The target is the F5/8 type C domain-containing protein from Vitrella brassicaformis.

Target sequence: MAGLKVMMVSSMDDRHLPQMMTDGNERTFWISTGMYPQEILLELPQGQGGAKPPRGIQISSTGIRVLQVEASTGPAPINFERLQDVELPNRSGGLQTETIALAGGSWRYLRLRVARGWSDFCSVHKLLLML

Starting nanobody binder, numbered sequentially: DVQLQESGGGLVQAGGSLRLSCAASGSTDDIILMGWWRQAPGKEREFVARILDSGTIRLADSVKGRFTISIDSAENTLALQMNRLKPEDTAVYYCFAFTRRDYWGQGTQVTVSS

In silico complex, binder last:
Amino acid sequence: MAGLKVMMVSSMDDRHLPQMMTDGNERTFWISTGMYPQEILLELPQGQGGAKPPRGIQISSTGIRVLQVEASTGPAPINFERLQDVELPNRSGGLQTETIALAGGSWRYLRLRVARGWSDFCSVHKLLLML
Amino acid sequence: DVQLQESGGGLVQAGGSLRLSCAASGSTDDIILMGWWRQAPGKEREFVARILDSGTIRLADSVKGRFTISIDSAENTLALQMNRLKPEDTAVYYCFAFTRRDYWGQGTQVTVSS
Repeated sequence: MAGLKVMMVSSMDDRHLPQMMTDGNERTFWISTGMYPQEILLELPQGQGGAKPPRGIQISSTGIRVLQVEASTGPAPINFERLQDVELPNRSGGLQTETIALAGGSWRYLRLRVARGWSDFCSVHKLLLML
Repeated sequence: DVQLQESGGGLVQAGGSLRLSCAASGSTDDIILMGWWRQAPGKEREFVARILDSGTIRLADSVKGRFTISIDSAENTLALQMNRLKPEDTAVYYCFAFTRRDYWGQGTQVTVSS
């Protein structure tokens, strides 16, 4: 099934792998193990030429305070454009859910940059492409 | 729910050592991460050290080489060995546990005299 592909993360733990952000299992998650900023690099599915671009991405996470969303048209993951800065509420470790609009661009890559957290770690449980 | 109880705080001379303990009880099988945070008078609570259920450890830069974190999973007891203490380490130390929500202990005072 075509969907978001996790290309790289800035840190990880052996029991909480990056692929768990997109595996469809809400009980699994990626958890950061390094200092902020934390980065998640994603590749969007490349649709057919006339295909409608995705509307956005839903993220379910814990511990994120400041999320910077960047995107690139490719073909390499360079020349990122800042799409949105989001401040997420402190839920004391509880789940945060946000929808990030992709602004209609023909993006190939997204970079989710957690600039600050409410804790020394954050976790991401779901990344869902909204078509 | 998880309950956390700290012990081991006290007054110590600069250069000395203390060992903090934190006993966890309740729904301890769901714990993903345990750690220590501290709050000095007039300052925000700051990260000290944590250990994941995988065994992965992170220490704050200010305590690396001086503090050691460990866990006895059979007894669900978290420990913080604090060596070469400095007056700057004076704070209330809080035990912390994460199970997809945060749990905090009541805190234990550590005072380091010059």

All structures and outcomes here are computed predictions, and none has been checked by experiment.

Q: Trial 1 changes the binder's D to Y at position 53, S to F at 54 and F to T at 96. D53 hydrogen-bonds to target R15 and H16, S54 bonds to target D13, and F96 rests on target F121. Is the variant predicted to retain less affinity than the starting design, the first incumbent?

A: Yes, far less, and no reliable pose emerges. Lost hydrogen bonds and lost aromatic packing could both contribute.

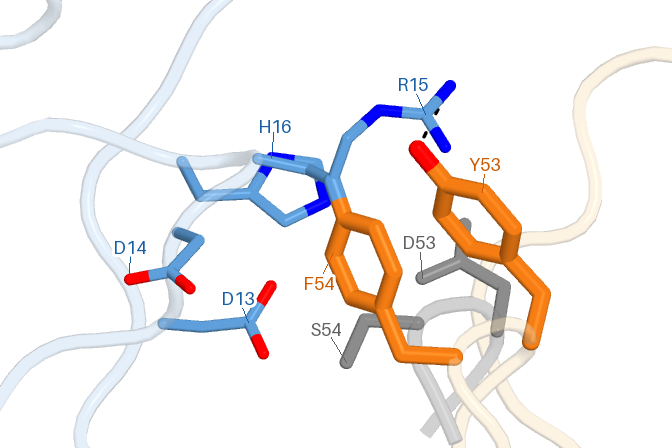
D to Y at 53 and S to F at 54 (old gray, new orange), beside target D13, R15 and H16 (blue). These views use one predicted model apiece and draw its polar contacts as dashes; the text follows the consensus of the predictions, so the two can differ.

Q: Trial 2 changes F to L at position 98 in CDR3, where the ring lies against target T62, G93 and F121. Is predicted binding increased, decreased or unchanged?

A: Greatly decreased, with no dependable placement of the binder. Leucine probably cannot cover this patch as a broad, flat ring does.

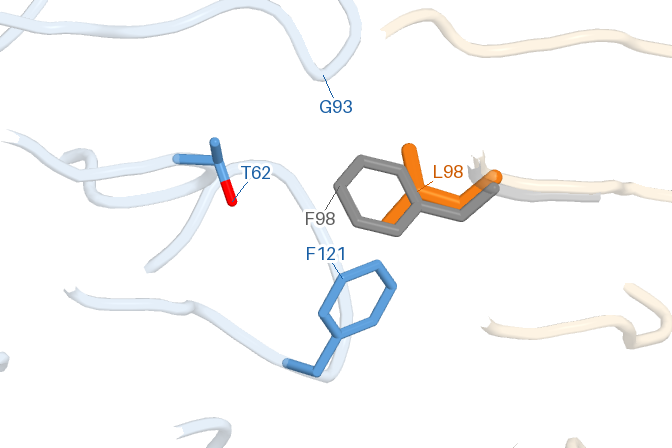
F to L at 98, overlaid on the incumbent's pose near target T62, G93 and F121.

Q: Trial 3 changes D to A at position 53, beside target R15 and H16, and F to M at 98, against target T62, G93 and F121. True or false: the variant is predicted to bind less tightly than the incumbent.

A: True, much less tightly, and its pose is uncertain. Flexible methionine may be a poor substitute for the ring, though losing the aspartate could also matter.

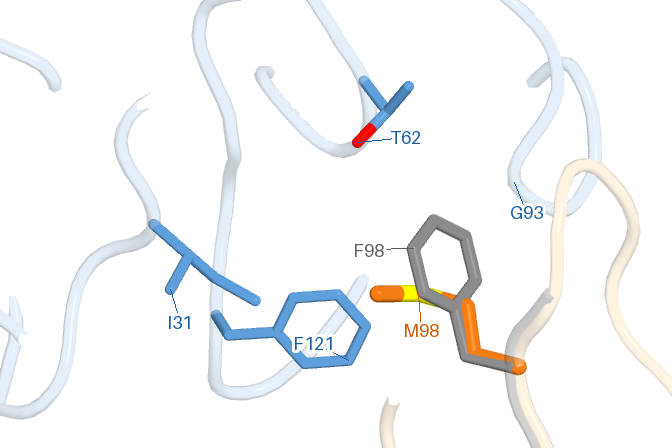
F to M at 98, overlaid on the incumbent's pose near target I31, T62, G93 and F121.

Q: Trial 4 changes L to I at position 52 and R to I at 100. L52 touches target D13, while R100 bonds to the backbone of target R27, close to its positive charge. Does the variant retain less predicted affinity?

A: No, it holds far more and becomes the incumbent. I52 still touches target D13, and I100 settles against target L95 and H125. Trading charge repulsion for nonpolar packing is a plausible reason, although the replacements come together.

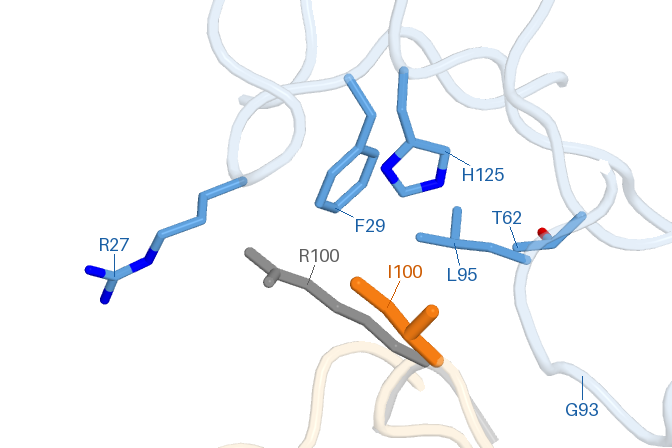
R to I at 100, with target R27, L95 and H125.

Q: Trial 5 changes L to I at position 33, which touches target F121, and I to L at 52, which touches target D13. Classify predicted binding as increased, decreased or unchanged.

A: Decreased. Both contacts persist, I33 adds target I31, and binder I100 adds target F29, so the contacts do not explain the loss.

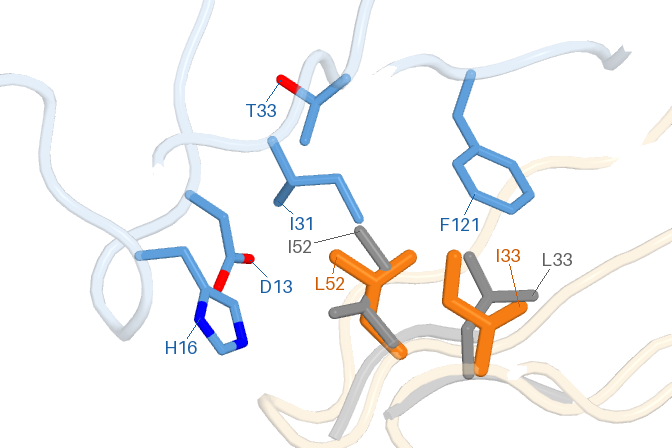
L to I at 33 and I to L at 52, with target D13, I31 and F121.

Q: Trial 6 changes T to N at position 56 in CDR2, where threonine hydrogen-bonds to target D13. True or false: modelled binding is weaker than the incumbent's.

A: False; it is tighter, and N56 is carried forward. Asparagine only grazes target D13 and T33, but binder D102 gains a hydrogen bond to the backbone of target G93. The benefit may be indirect.

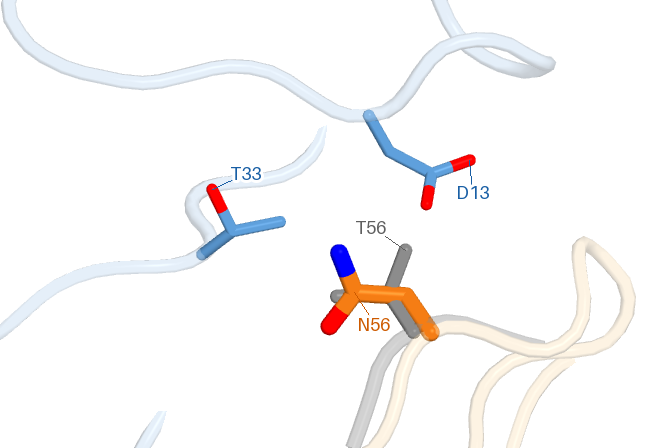
T to N at 56, with target D13 and T33.

Q: Trial 7 changes L to F at position 33 in CDR1, against target F121. Is the variant expected to retain less affinity?

A: Yes, far less. F33 still meets target F121, but the binder shifts. It gains contacts with target R27, S92 and G93, while its R58 loses a salt bridge to target D120 and its F96 leaves target F121. The wholly nonpolar ring may fit here only at its neighbours' expense.

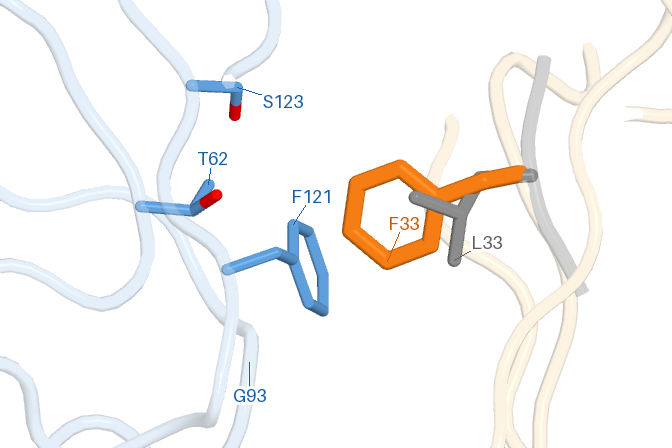
L to F at 33 near target F121, with the old binder overlaid on the new pose.

Q: Trial 8 changes R to Y at position 101, whose backbone hydrogen-bonds to that of target G93. Is computed binding increased, decreased or unchanged?

A: Sharply decreased. Y101 hardly reaches target G93, and binder D102 loses its backbone bond to target S92. New packing elsewhere, on target R15, H16 and M35, apparently cannot make up for this backbone pairing.

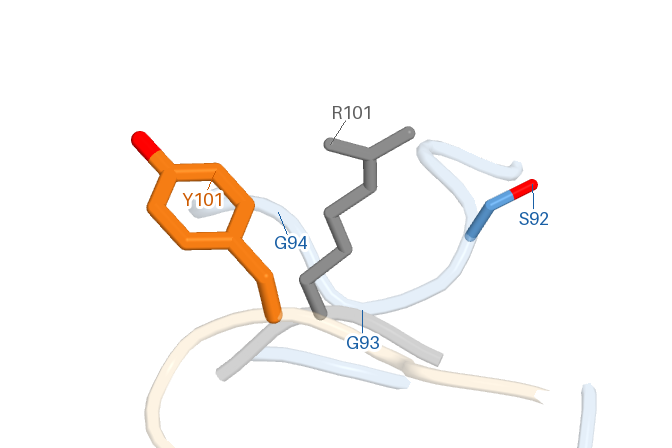
R to Y at 101, with target S92, G93 and G94.

Q: Trial 9 changes D to Y at position 53, S to K at 54 and F to M at 96. D53 bonds to target R15 and H16, S54 bonds to target D13, and F96 touches target F121. True or false: predicted binding weakens.

A: True, by a wide margin, and no trustworthy pose is found. The target's D13–H16 loop may need small polar partners, but no single replacement can be blamed.

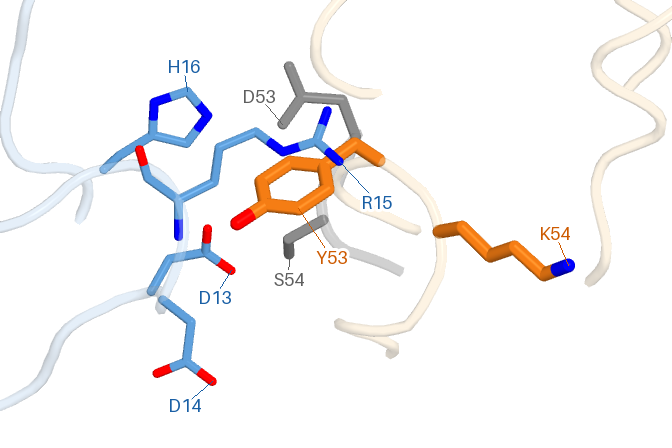
D to Y at 53 and S to K at 54, overlaid on the incumbent's pose near target D13, R15 and H16.

Q: Trial 10 changes F to L at position 96, whose ring leans on target F121. Does the variant retain less predicted affinity?

A: No, about the same, and the incumbent stays. L96 only brushes target F121, suggesting that close packing from this position is dispensable.

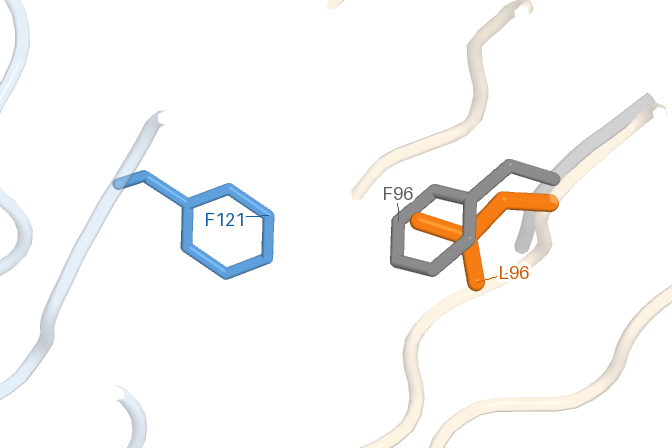
F to L at 96, with target F121.

Q: Trial 11 changes R to K at position 58, which forms a salt bridge with target D120. Classify expected binding as increased, decreased or unchanged.

A: Essentially unchanged, so R58 stays. Lysine keeps the bridge and bonds to the backbone of target G34. Either positive side chain seems to serve.

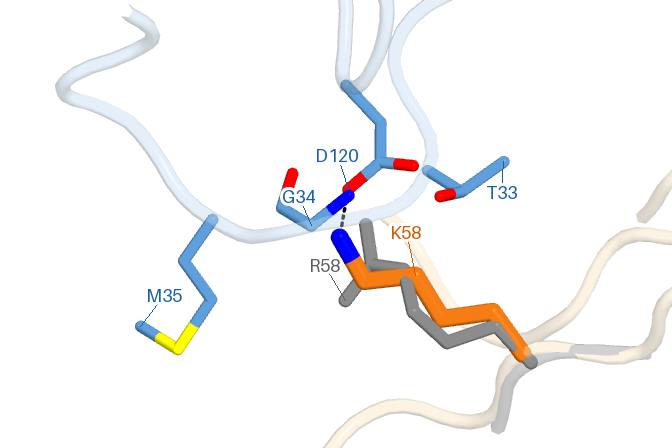
R to K at 58, with target G34 and D120.

Q: Trial 12 changes N to T at position 56, I to R at 100 and R to I at 101. N56 skims target D13 and T33, I100 touches target L95 and H125, and R101 pairs with the backbone of target G93. True or false: the variant is modelled to bind less tightly.

A: True, far less tightly, with no clear pose. Undoing two earlier replacements probably hurts, and isoleucine at 101 may disturb the backbone pairing.

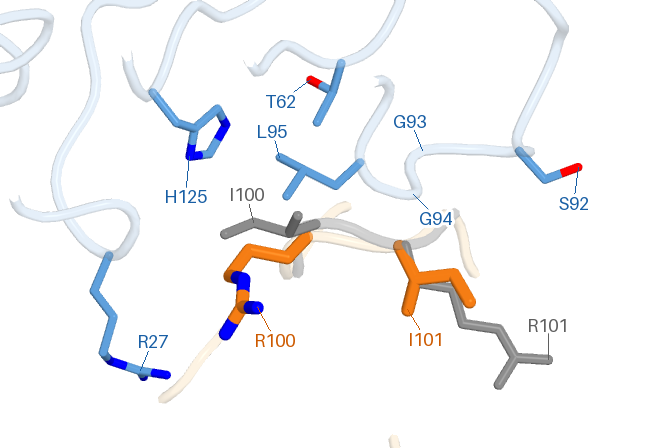
I to R at 100 and R to I at 101, with target R27, G93, L95 and H125.

Q: Trial 13 changes T to V at position 28, M to W at 34 and F to W at 98. The first two have no steady target contact, while F98 covers target T62, G93 and F121. Is the variant predicted to retain less affinity?

A: No, it holds more, and all three enter the incumbent. W98 keeps those contacts, reaches target F29 and I31, and hydrogen-bonds to the backbone of target G93. Its larger ring and NH donor plausibly help, though V28 and W34 may contribute indirectly without steadily touching the target.

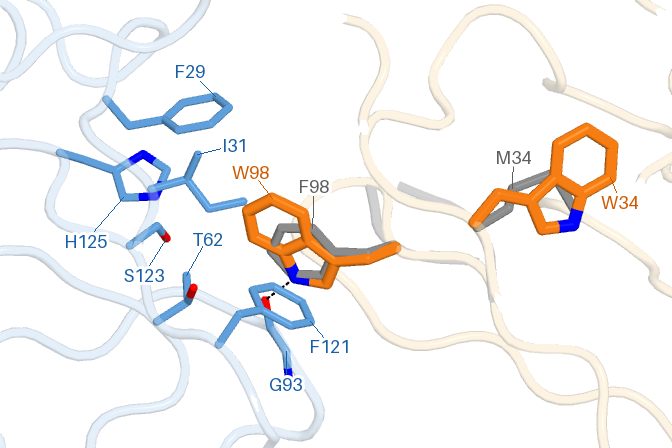
F to W at 98 and M to W at 34, with target F29, I31, G93 and F121.

Q: Trial 14 changes I to V at position 32, I to L at 52 and N to T at 56. I32 touches target H16 and F29, I52 touches target D13, and N56 grazes target D13 and T33. Is predicted binding increased, decreased or unchanged?

A: Decreased. V32 keeps both partners, L52 adds target I31, T56 bonds to target D13, and binder R50 forms a salt bridge with target D120. These contacts leave the decline unexplained, though it agrees with the earlier preference for N56.

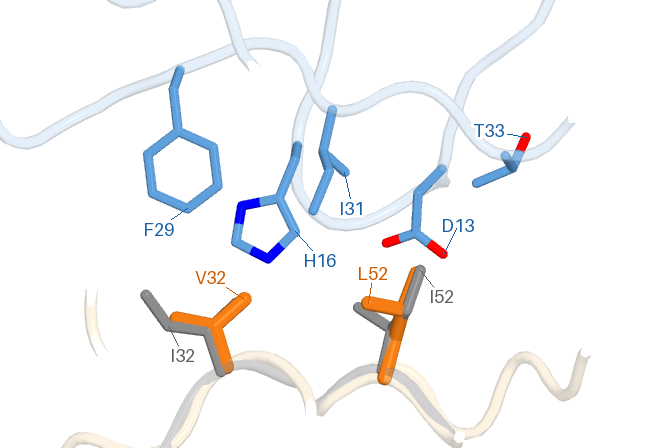
I to V at 32 and I to L at 52, with target D13, H16, F29 and I31.

Q: Trial 15 changes L to Y at position 33, against target F121. True or false: computed binding is weaker than the incumbent's.

A: False; it is roughly equal, and L33 stays. Y33 touches target F121 and hydrogen-bonds to target D120. The hydroxyl may explain why tyrosine is tolerated where phenylalanine is not, but the surrounding binder also differs between those trials.

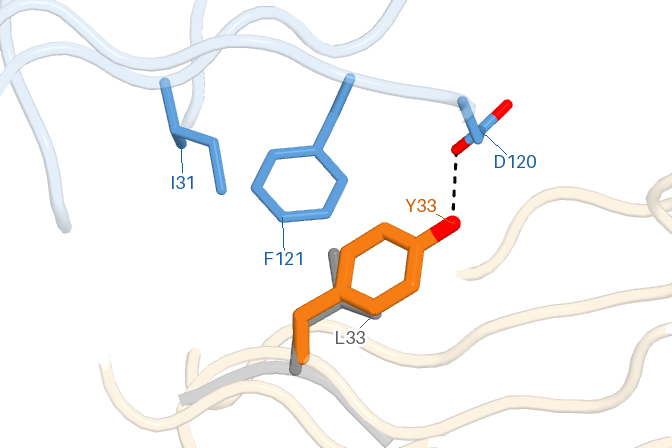
L to Y at 33, with target I31, D120 and F121.

Q: Trial 16 changes I to V at position 100, which sits against target L95 and H125. Does the variant retain less modelled affinity?

A: No, about the same, and I100 remains. Valine reaches both partners, so a smaller branched nonpolar side chain appears sufficient.

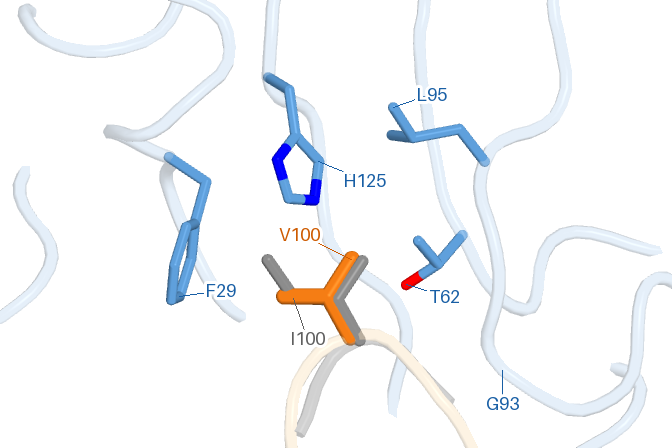
I to V at 100, with target L95 and H125.

Q: Trial 17 changes R to Y at position 50, which only lightly contacts target T33. Classify predicted binding as increased, decreased or unchanged.

A: Greatly decreased. Y50 bonds to the backbone of target T33 and presses on target F121. Despite further new contacts, binder W98 loses target F29 and T62, and binder F47 loses target D120. The rigid ring may displace more valuable packing.

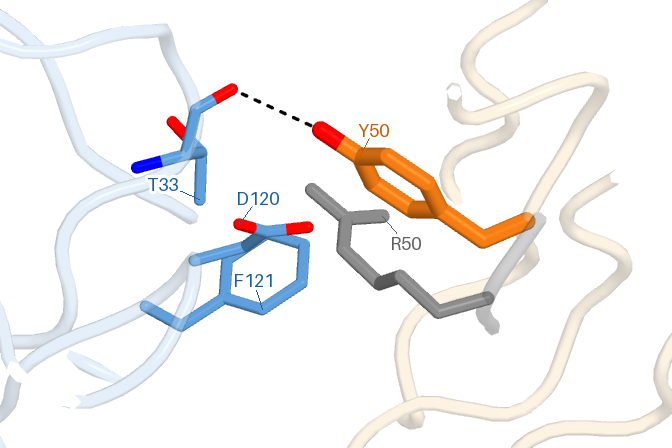
R to Y at 50, with target T33, D120 and F121.

Q: Trial 18 changes I to L at position 52, against target D13. True or false: the variant is expected to bind less tightly.

A: False; predicted binding is roughly equal, and I52 stays. L52 touches target D13 and I31. This tolerance suggests that position 100 drives the gain in trial 4, and that the accompanying replacements cause the losses in trials 5 and 14.

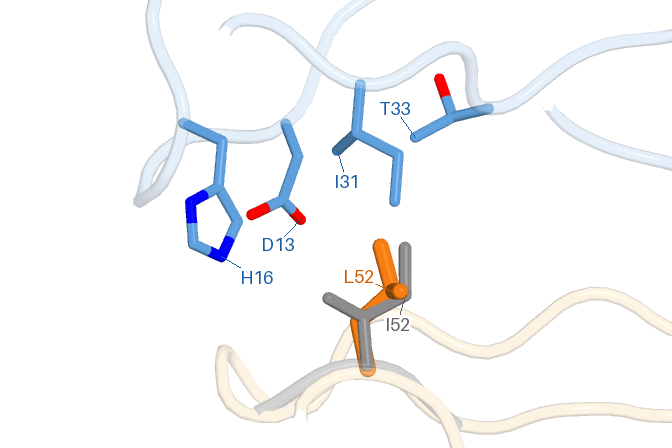
I to L at 52, with target D13 and I31.

The best design is the incumbent from trial 13, which carries V28, W34, I52, N56, W98 and I100. It has a confidently modelled interface and is predicted to bind far better than the start.

Final sequence: DVQLQESGGGLVQAGGSLRLSCAASGSVDDIILWGWWRQAPGKEREFVARIIDSGNIRLADSVKGRFTISIDSAENTLALQMNRLKPEDTAVYYCFAWTIRDYWGQGTQVTVSS

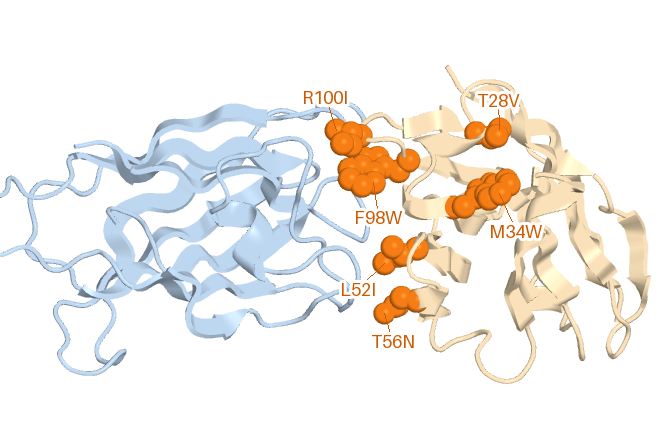
The final complex, with the target pale blue, the binder pale orange and replaced side chains as orange spheres.

In the binder's CDR3, the predictions favor a broad aromatic at 98, with tryptophan spanning target F29, I31, T62, G93 and F121. They also favor isoleucine or valine at 100 against target L95 and H125, and intact backbone pairing of R101 and D102 with target G93 and S92.

Elsewhere, the favored binders keep small polar D53 and S54 beside target D13, R15 and H16, asparagine at 56, and a positive charge at 58 for target D120. Leucine or tyrosine suits 33, isoleucine or leucine 52, and phenylalanine or leucine 96. The predictions argue against leucine at 98, arginine at 100, tyrosine at 50 or 101, and phenylalanine or probably isoleucine at 33, even where the replacement adds contacts.